A histidine on a surface loop of the target, myricetin 7/4'-O-methyltransferase 2 from flowering plants, stood where two helices of an 85-residue minibinder met the enzyme. Its ring offered both a face to lean on and nitrogens for hydrogen bonding. All the structures and binding effects described here came from computational prediction, with nothing measured at the bench.

The target sequence: MESTDVPMASEMFQAQAHIYKHAFSFANSMVLGCAIQLGIPDVIHSHKKPMTLSGLVSELKLPPAKSNGIHRLMRLLVYSGFFATTKFLDDNLENQEGYVLTASSKLLLKSEIPNLSPFARAMVDPVMVNPWQSLGDWFLGNETTPFETAHGASMWEFCDQNPRFNKVFNEAMASDSQMMSLVVKDCKQVFQEMDSLVDVGGGTGLIAKTILAAFPHLKCTVLDLPHVVANMPDTENLKYVGGDMFHSIPSADAILFKHVMHNWSDEDCVKILKRCREAIGDNDEGRKGKVLIIDMVLDRDEDEANMTEVKLIFDVLMMVLLTGRQRTEKEWEKLFLEAGFMNYKITPVFGLRSLIEVFP

The starting binder: MTAAEMYAEAIDLLEDMLASPDEEDDDDIATRAQKLQQKAHETDPKSEAAKRLLRLLDAAYKRVDRARYRNGDGTNRLPPWRMWS

That histidine was His247. The binder's second and third helices lay against its loop and the target's nearby Pro226 and His227, while the fourth helix and tail reached a patch containing the target's Trp156 and Trp264. Each round mutated the running best, initially the starting design.

Round 1 combined Ala30Arg and Leu78Phe, and predicted affinity went down. The binder's Ala30 had only grazed the target's His247, and Leu78 had no consistent partner. The variant could not be placed reliably on the target. Both replacements added bulk, so crowding was plausible, but neither could be singled out.

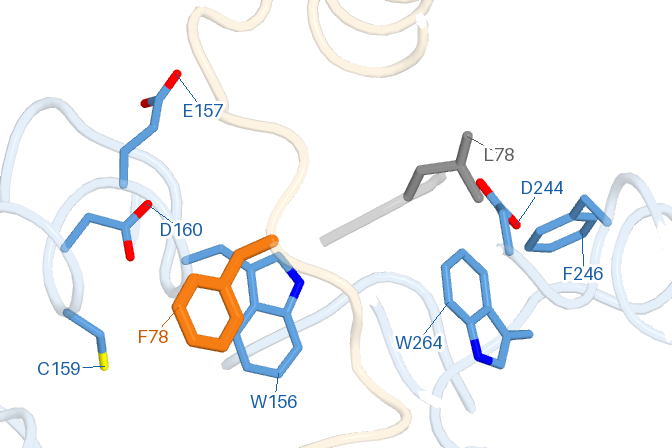
Leu78Phe overlaid on the earlier pose near the target's Trp156, Phe246 and Trp264, with the old side chain gray, the new one orange and target residues blue. Only one of the repeated predictions is pictured each time, with dashes for its possible hydrogen bonds; the text counts only contacts that most of the models share.

Round 2 brought Asp58Glu and Pro80Lys, and modelled binding improved over the running best. Glu58 kept the aspartate's packing on the target's Pro226 and His227 and its hydrogen bonds to His227. Pro80 had rested on the target's Trp156, whereas the long, amine-tipped Lys80 lay along Trp264 and hydrogen-bonded to Thr323 and the Asn263 backbone. That made lysine the likelier contributor, though it was never tested alone. Both mutations were carried forward.

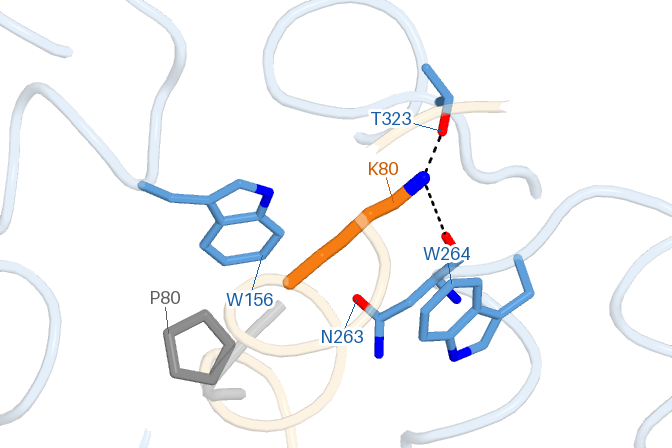
Pro80Lys, with the old binder overlaid on the new pose, among the target's Trp156, Asn263, Trp264 and Thr323.

With Gln37Pro and Tyr61Leu in round 3, the predicted complex weakened sharply. The binder's Tyr61 had packed against the target's Pro226, Gly243, Asp244 and His247 and hydrogen-bonded to the Asp244 backbone, while Gln37 merely brushed Val241 and Gly242. No dependable pose remained. Leucine lacks tyrosine's ring and hydroxyl, and proline disrupts helices, so either could have been responsible.

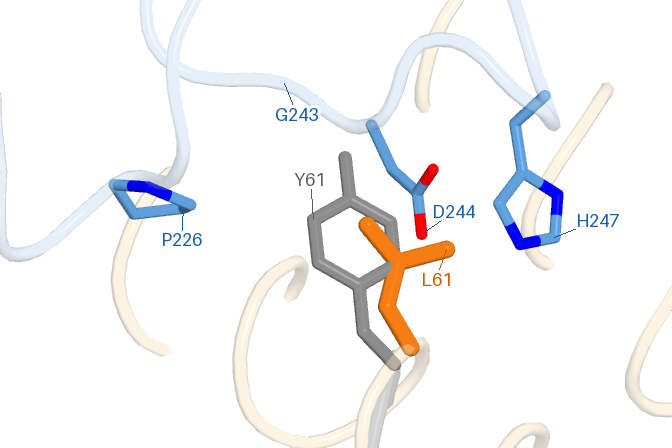
Tyr61Leu overlaid on the earlier pose beside the target's Pro226, Gly243, Asp244 and His247.

Round 4 modelled Gln38Tyr and Arg82Ile, which appeared to leave binding essentially unaffected. Tyr38 gave up glutamine's hydrogen bond to the target's Ser248 side chain, kept the one to its backbone, and extended its packing to Leu223, Val241 and Ile249. Ile82 lost arginine's contact with the target's His227 and only skimmed Leu225. Gains and losses may have cancelled, and neither mutation was kept.

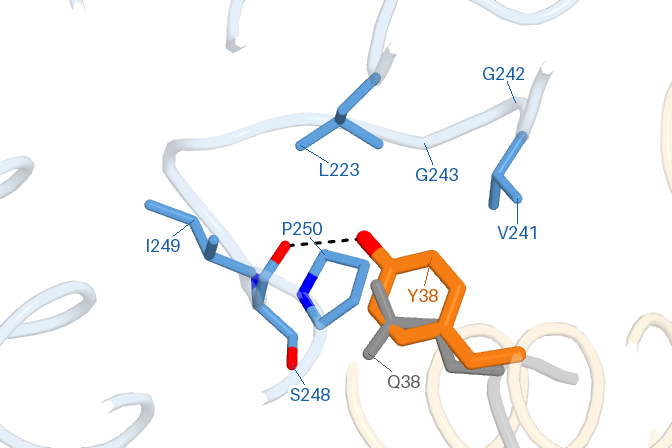
Gln38Tyr beside the target's Leu223, Val241, Ser248, Ile249 and Pro250.

In round 5, predicted affinity for the Gln37Lys variant fell steeply. The glutamine's faint contact with the target's Val241 and Gly242 did not explain why the model could no longer settle on a pose. A positive charge may have been unwelcome beside that nonpolar stretch. This sensitivity at position 37 was further reason not to blame round 3 on Tyr61Leu alone.

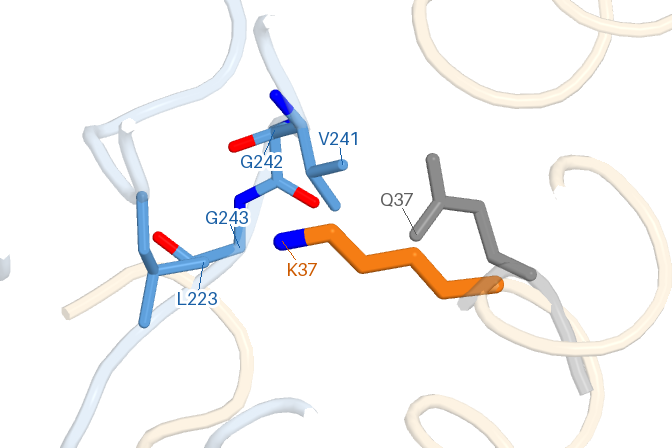
Gln37Lys overlaid on the earlier pose near the target's Leu223, Val241, Gly242 and Gly243.

Round 6 paired Thr31Gln with Arg82Asn, and computed binding deteriorated. Gln31 hydrogen-bonded to the backbone of the target's His247, where threonine had bonded to the side chain. Asn82 left His227 and bonded to the backbones of Gly201 and Lys258. The whole binder shifted, and its Arg77 lost a salt bridge to the target's Asp268. The new bonds apparently did not repay that rearrangement.

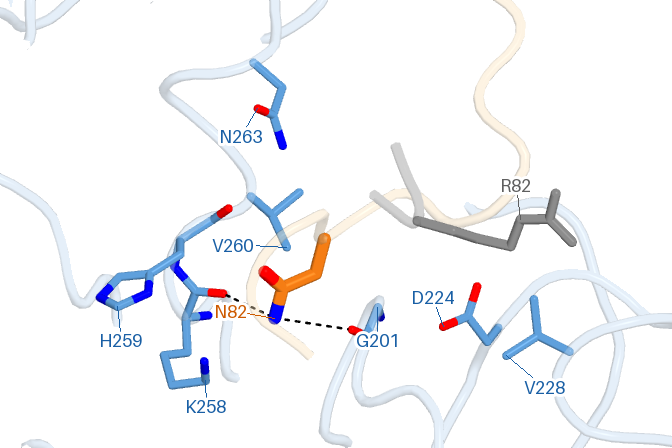
Arg82Asn near the target's Gly201, Lys258, His259 and Val260.

With Lys35Gln and Leu78His in round 7, the predicted complex stayed about as strong as before. Gln35 made less contact with the target's Ser248 than lysine had, and His78 just reached Leu225, where leucine had no steady partner. A salt bridge appeared between the binder's Asp73 and the target's Lys271, without evident benefit. Both mutated positions seemed peripheral, and the running best stood.

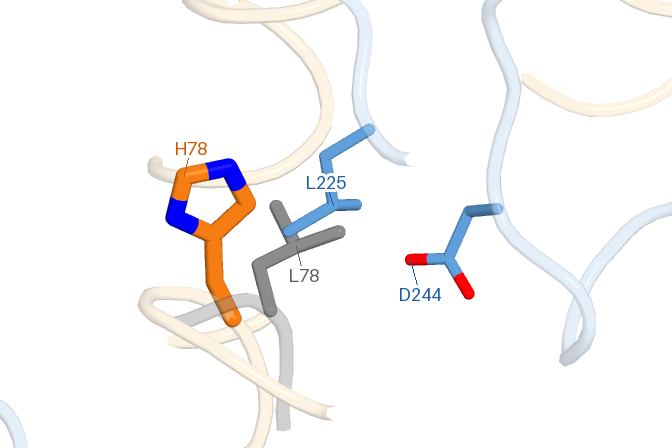
Leu78His near the target's Leu225 and Asp244.

Round 8 modelled Gln34Arg, which appeared to impair binding severely. The binder's Gln34 had nestled against the target's Gly243, Asp244 and Ser248, hydrogen-bonding to the backbones of the latter two. With arginine, no credible arrangement emerged. A glutamine amide both donates and accepts hydrogen bonds, whereas the longer arginine side chain only donates, and it probably could not fit this loop.

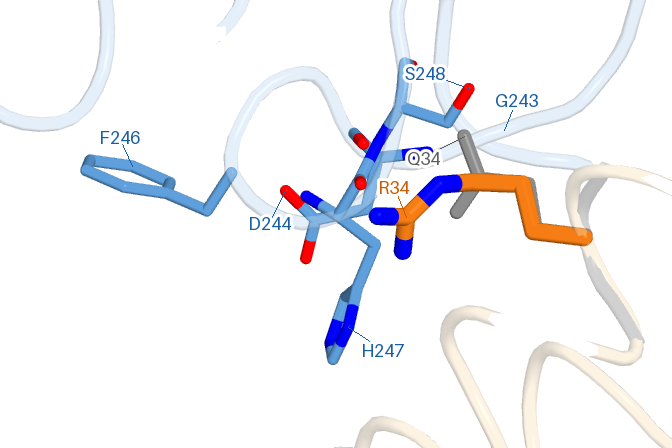
Gln34Arg overlaid on the earlier pose against the target's Gly243, Asp244, His247 and Ser248.

In round 9, predicted affinity for the Glu58Arg variant dropped heavily. The binder's Glu58 had packed on the target's Pro226 and His227 and hydrogen-bonded to that histidine's backbone and ring. The arginine variant had no trustworthy pose. Since aspartate and glutamate had both made these contacts, the site seemed to want an acceptor, and arginine supplied donors and the opposite charge.

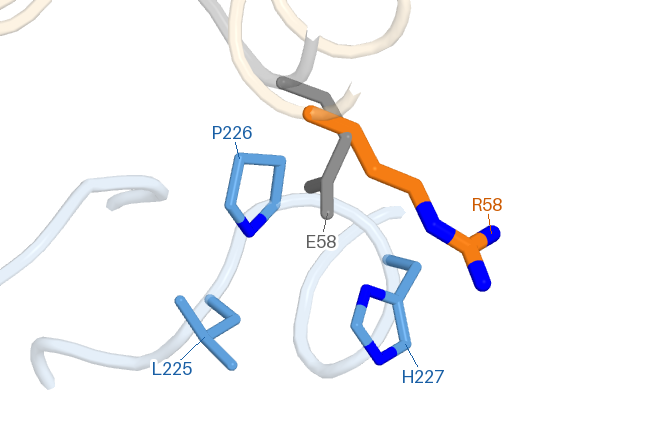
Glu58Arg beside the target's Leu225, Pro226 and His227.

Round 10 tried Thr31Asn together with Glu58Arg, and modelled binding deteriorated greatly against the running best. The binder's Thr31 had packed on and hydrogen-bonded to the target's His247, and Glu58 had held His227, but the variant's placement was too uncertain to read. Glu58Arg alone had done as much, so the round showed only that Asn31 did not rescue it.

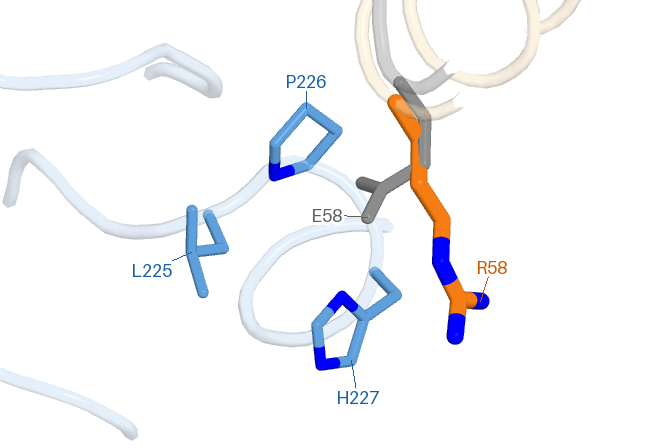
Glu58Arg, from the double mutant, beside the target's Leu225, Pro226 and His227.

Owing to Tyr69Lys and Met83Phe in round 11, the predicted complex strengthened. Position 69 had no steady target contact with either side chain. Met83 had by then only a glancing contact with the target's Trp156, but Phe83 settled among Phe169, Asn263, Met318, Leu321 and Leu322. Burying a rigid ring in this mostly hydrophobic pocket probably drove the gain, although the mutations were not separated. Both joined the running best.

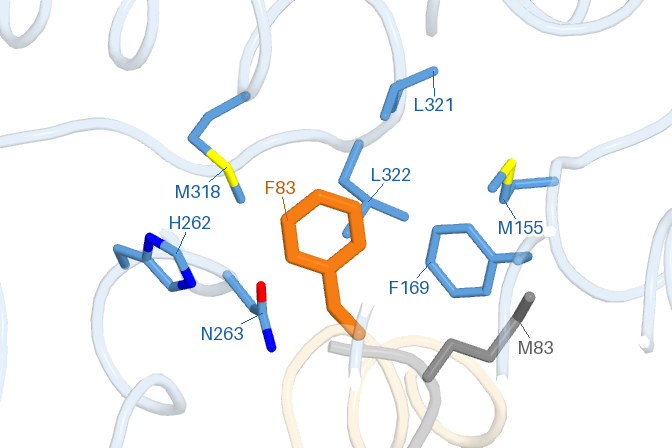
Met83Phe among the target's Phe169, Asn263, Met318, Leu321 and Leu322.

Round 12 modelled Leu57Ser and Arg77Met, which appeared to impair binding drastically. The binder's Arg77 had lain against the target's Phe246 and Trp264 and formed a salt bridge with Asp268, despite the like charge of nearby Lys271. Leu57 had scarcely reached Pro226. The variant found no convincing pose. Methionine cannot make the salt bridge, which echoed round 6, but serine might also have destabilized the binder's third helix.

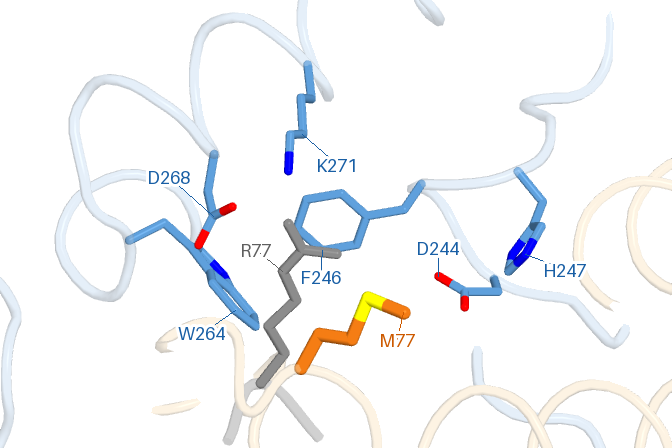
Arg77Met near the target's Phe246, Trp264, Asp268 and Lys271.

In round 13, predicted affinity for the variant carrying Gln38Ile and Pro79Ala went up. Ile38 traded glutamine's hydrogen bond with the target's Ser248 for packing on Ser248 and Pro250. Ala79 still leaned on the target's Trp156, as proline had, and added a hydrogen bond to it through the binder's backbone. Alanine also generally suits a helix better than proline. The credit could not be divided, and both were retained.

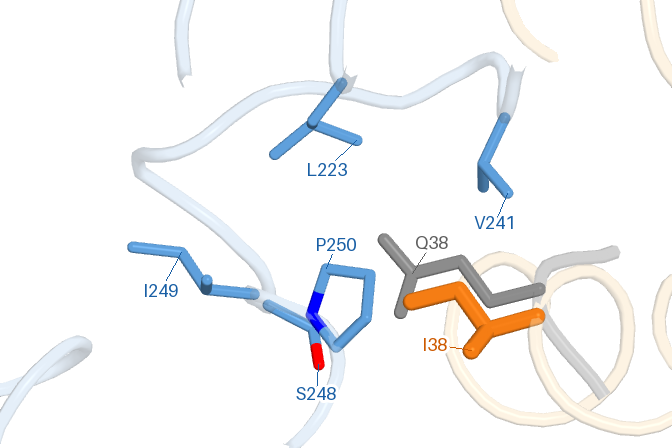
Gln38Ile near the target's Val241, Ser248, Ile249 and Pro250.

Round 14 introduced Ala30Leu and Leu54Ile, and computed binding slipped below the running best. Leu30 packed on the target's His247, which alanine had only grazed. Ile54 kept leucine's contact with the target's Pro226 but no longer reached Gly242. Elsewhere, the binder's His41 lost a hydrogen bond to Asp234 and its Lys35 came off Ser248. These losses seemed to outweigh the added packing.

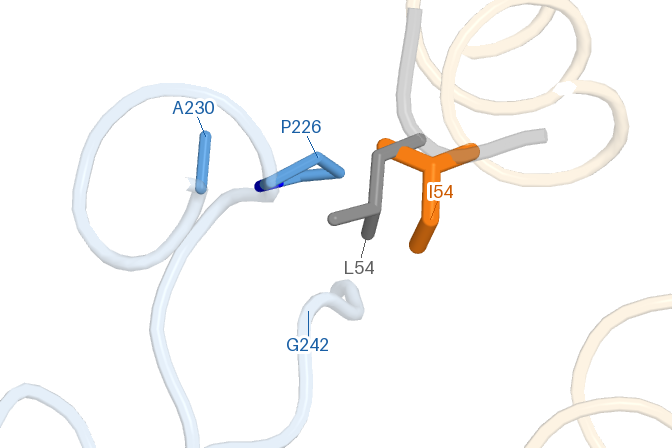
Leu54Ile near the target's Pro226, Ala230 and Gly242.

Owing to Val64Gln in round 15, the modelled complex strengthened. Valine had made no lasting target contact, while the longer, polar Gln64 reached the target's His247 and hydrogen-bonded to it. The binder's Ala30 also closed on His247, and its Gln34 gained a hydrogen bond to Ser248. The new amide probably helped seat the binder on this loop, and the mutation was carried forward.

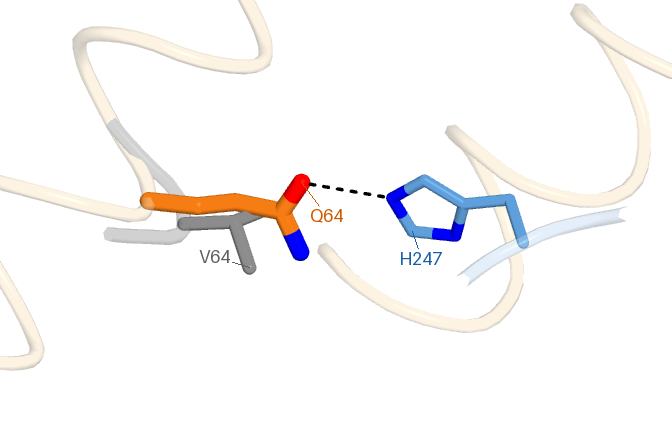
Val64Gln beside the target's His247.

Round 16 modelled Leu54Ile by itself, and it appeared to impair binding. As in round 14, isoleucine held the target's Pro226 but lost Gly242, and here the binder's Gln34 also lost its hydrogen bond to the Ser248 side chain. Isoleucine is the same size as leucine but branches nearer the backbone, a shape that apparently spanned this surface less well. Leu54 stayed.

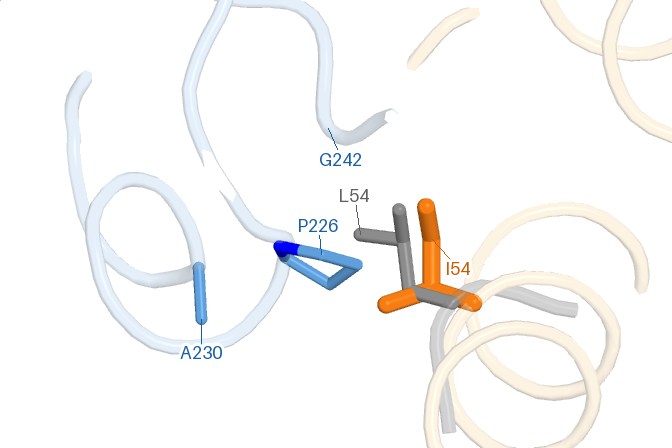
Leu54Ile, as a single mutation, near the target's Pro226, Ala230 and Gly242.

The best design overall came from round 15 and carried Gln38Ile, Asp58Glu, Val64Gln, Tyr69Lys, Pro79Ala, Pro80Lys and Met83Phe. It was predicted to bind far better than the starting design, with a confidently modelled interface.

Its sequence: MTAAEMYAEAIDLLEDMLASPDEEDDDDIATRAQKLQIKAHETDPKSEAAKRLLRLLEAAYKRQDRARKRNGDGTNRLAKWRFWS

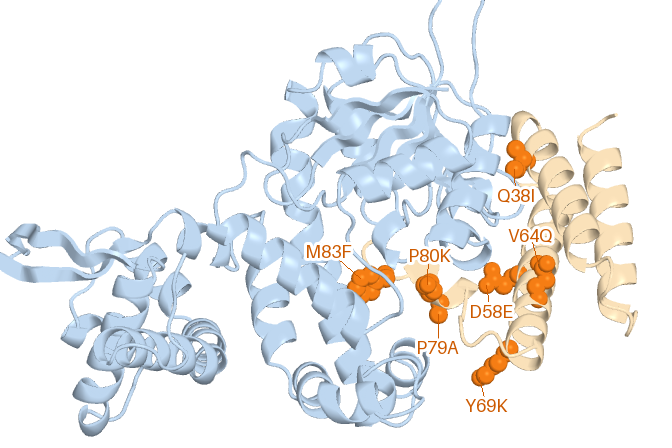
The final complex, with the target pale blue, the binder pale orange and the side chains that differ from the start as orange spheres.

Along the target's His247 loop, the predictions favored neutral hydrogen-bonding side chains on the binder: Gln34 against the backbone, and Thr31 and Gln64 at the histidine. Beside them, Tyr61 supplied a broad ring and Ile38 nonpolar packing. At the target's Pro226 and His227, they favored leucine at binder position 54 and an acidic residue at 58.

Farther along the binder, the predictions favored Arg77 facing the target's Asp268, a small Ala79 against Trp156, Lys80 along Trp264 and an aromatic Phe83 in the hydrophobic pocket, though these were only changed in pairs. The binder's Trp81 and Trp84 also packed extensively but were never varied. The clearest things to avoid, each predicted to weaken binding alone, were arginine at 34 or 58, lysine at 37 and isoleucine at 54. Proline at 37 and the loss of Tyr61 or Arg77 remained suspect on less direct evidence.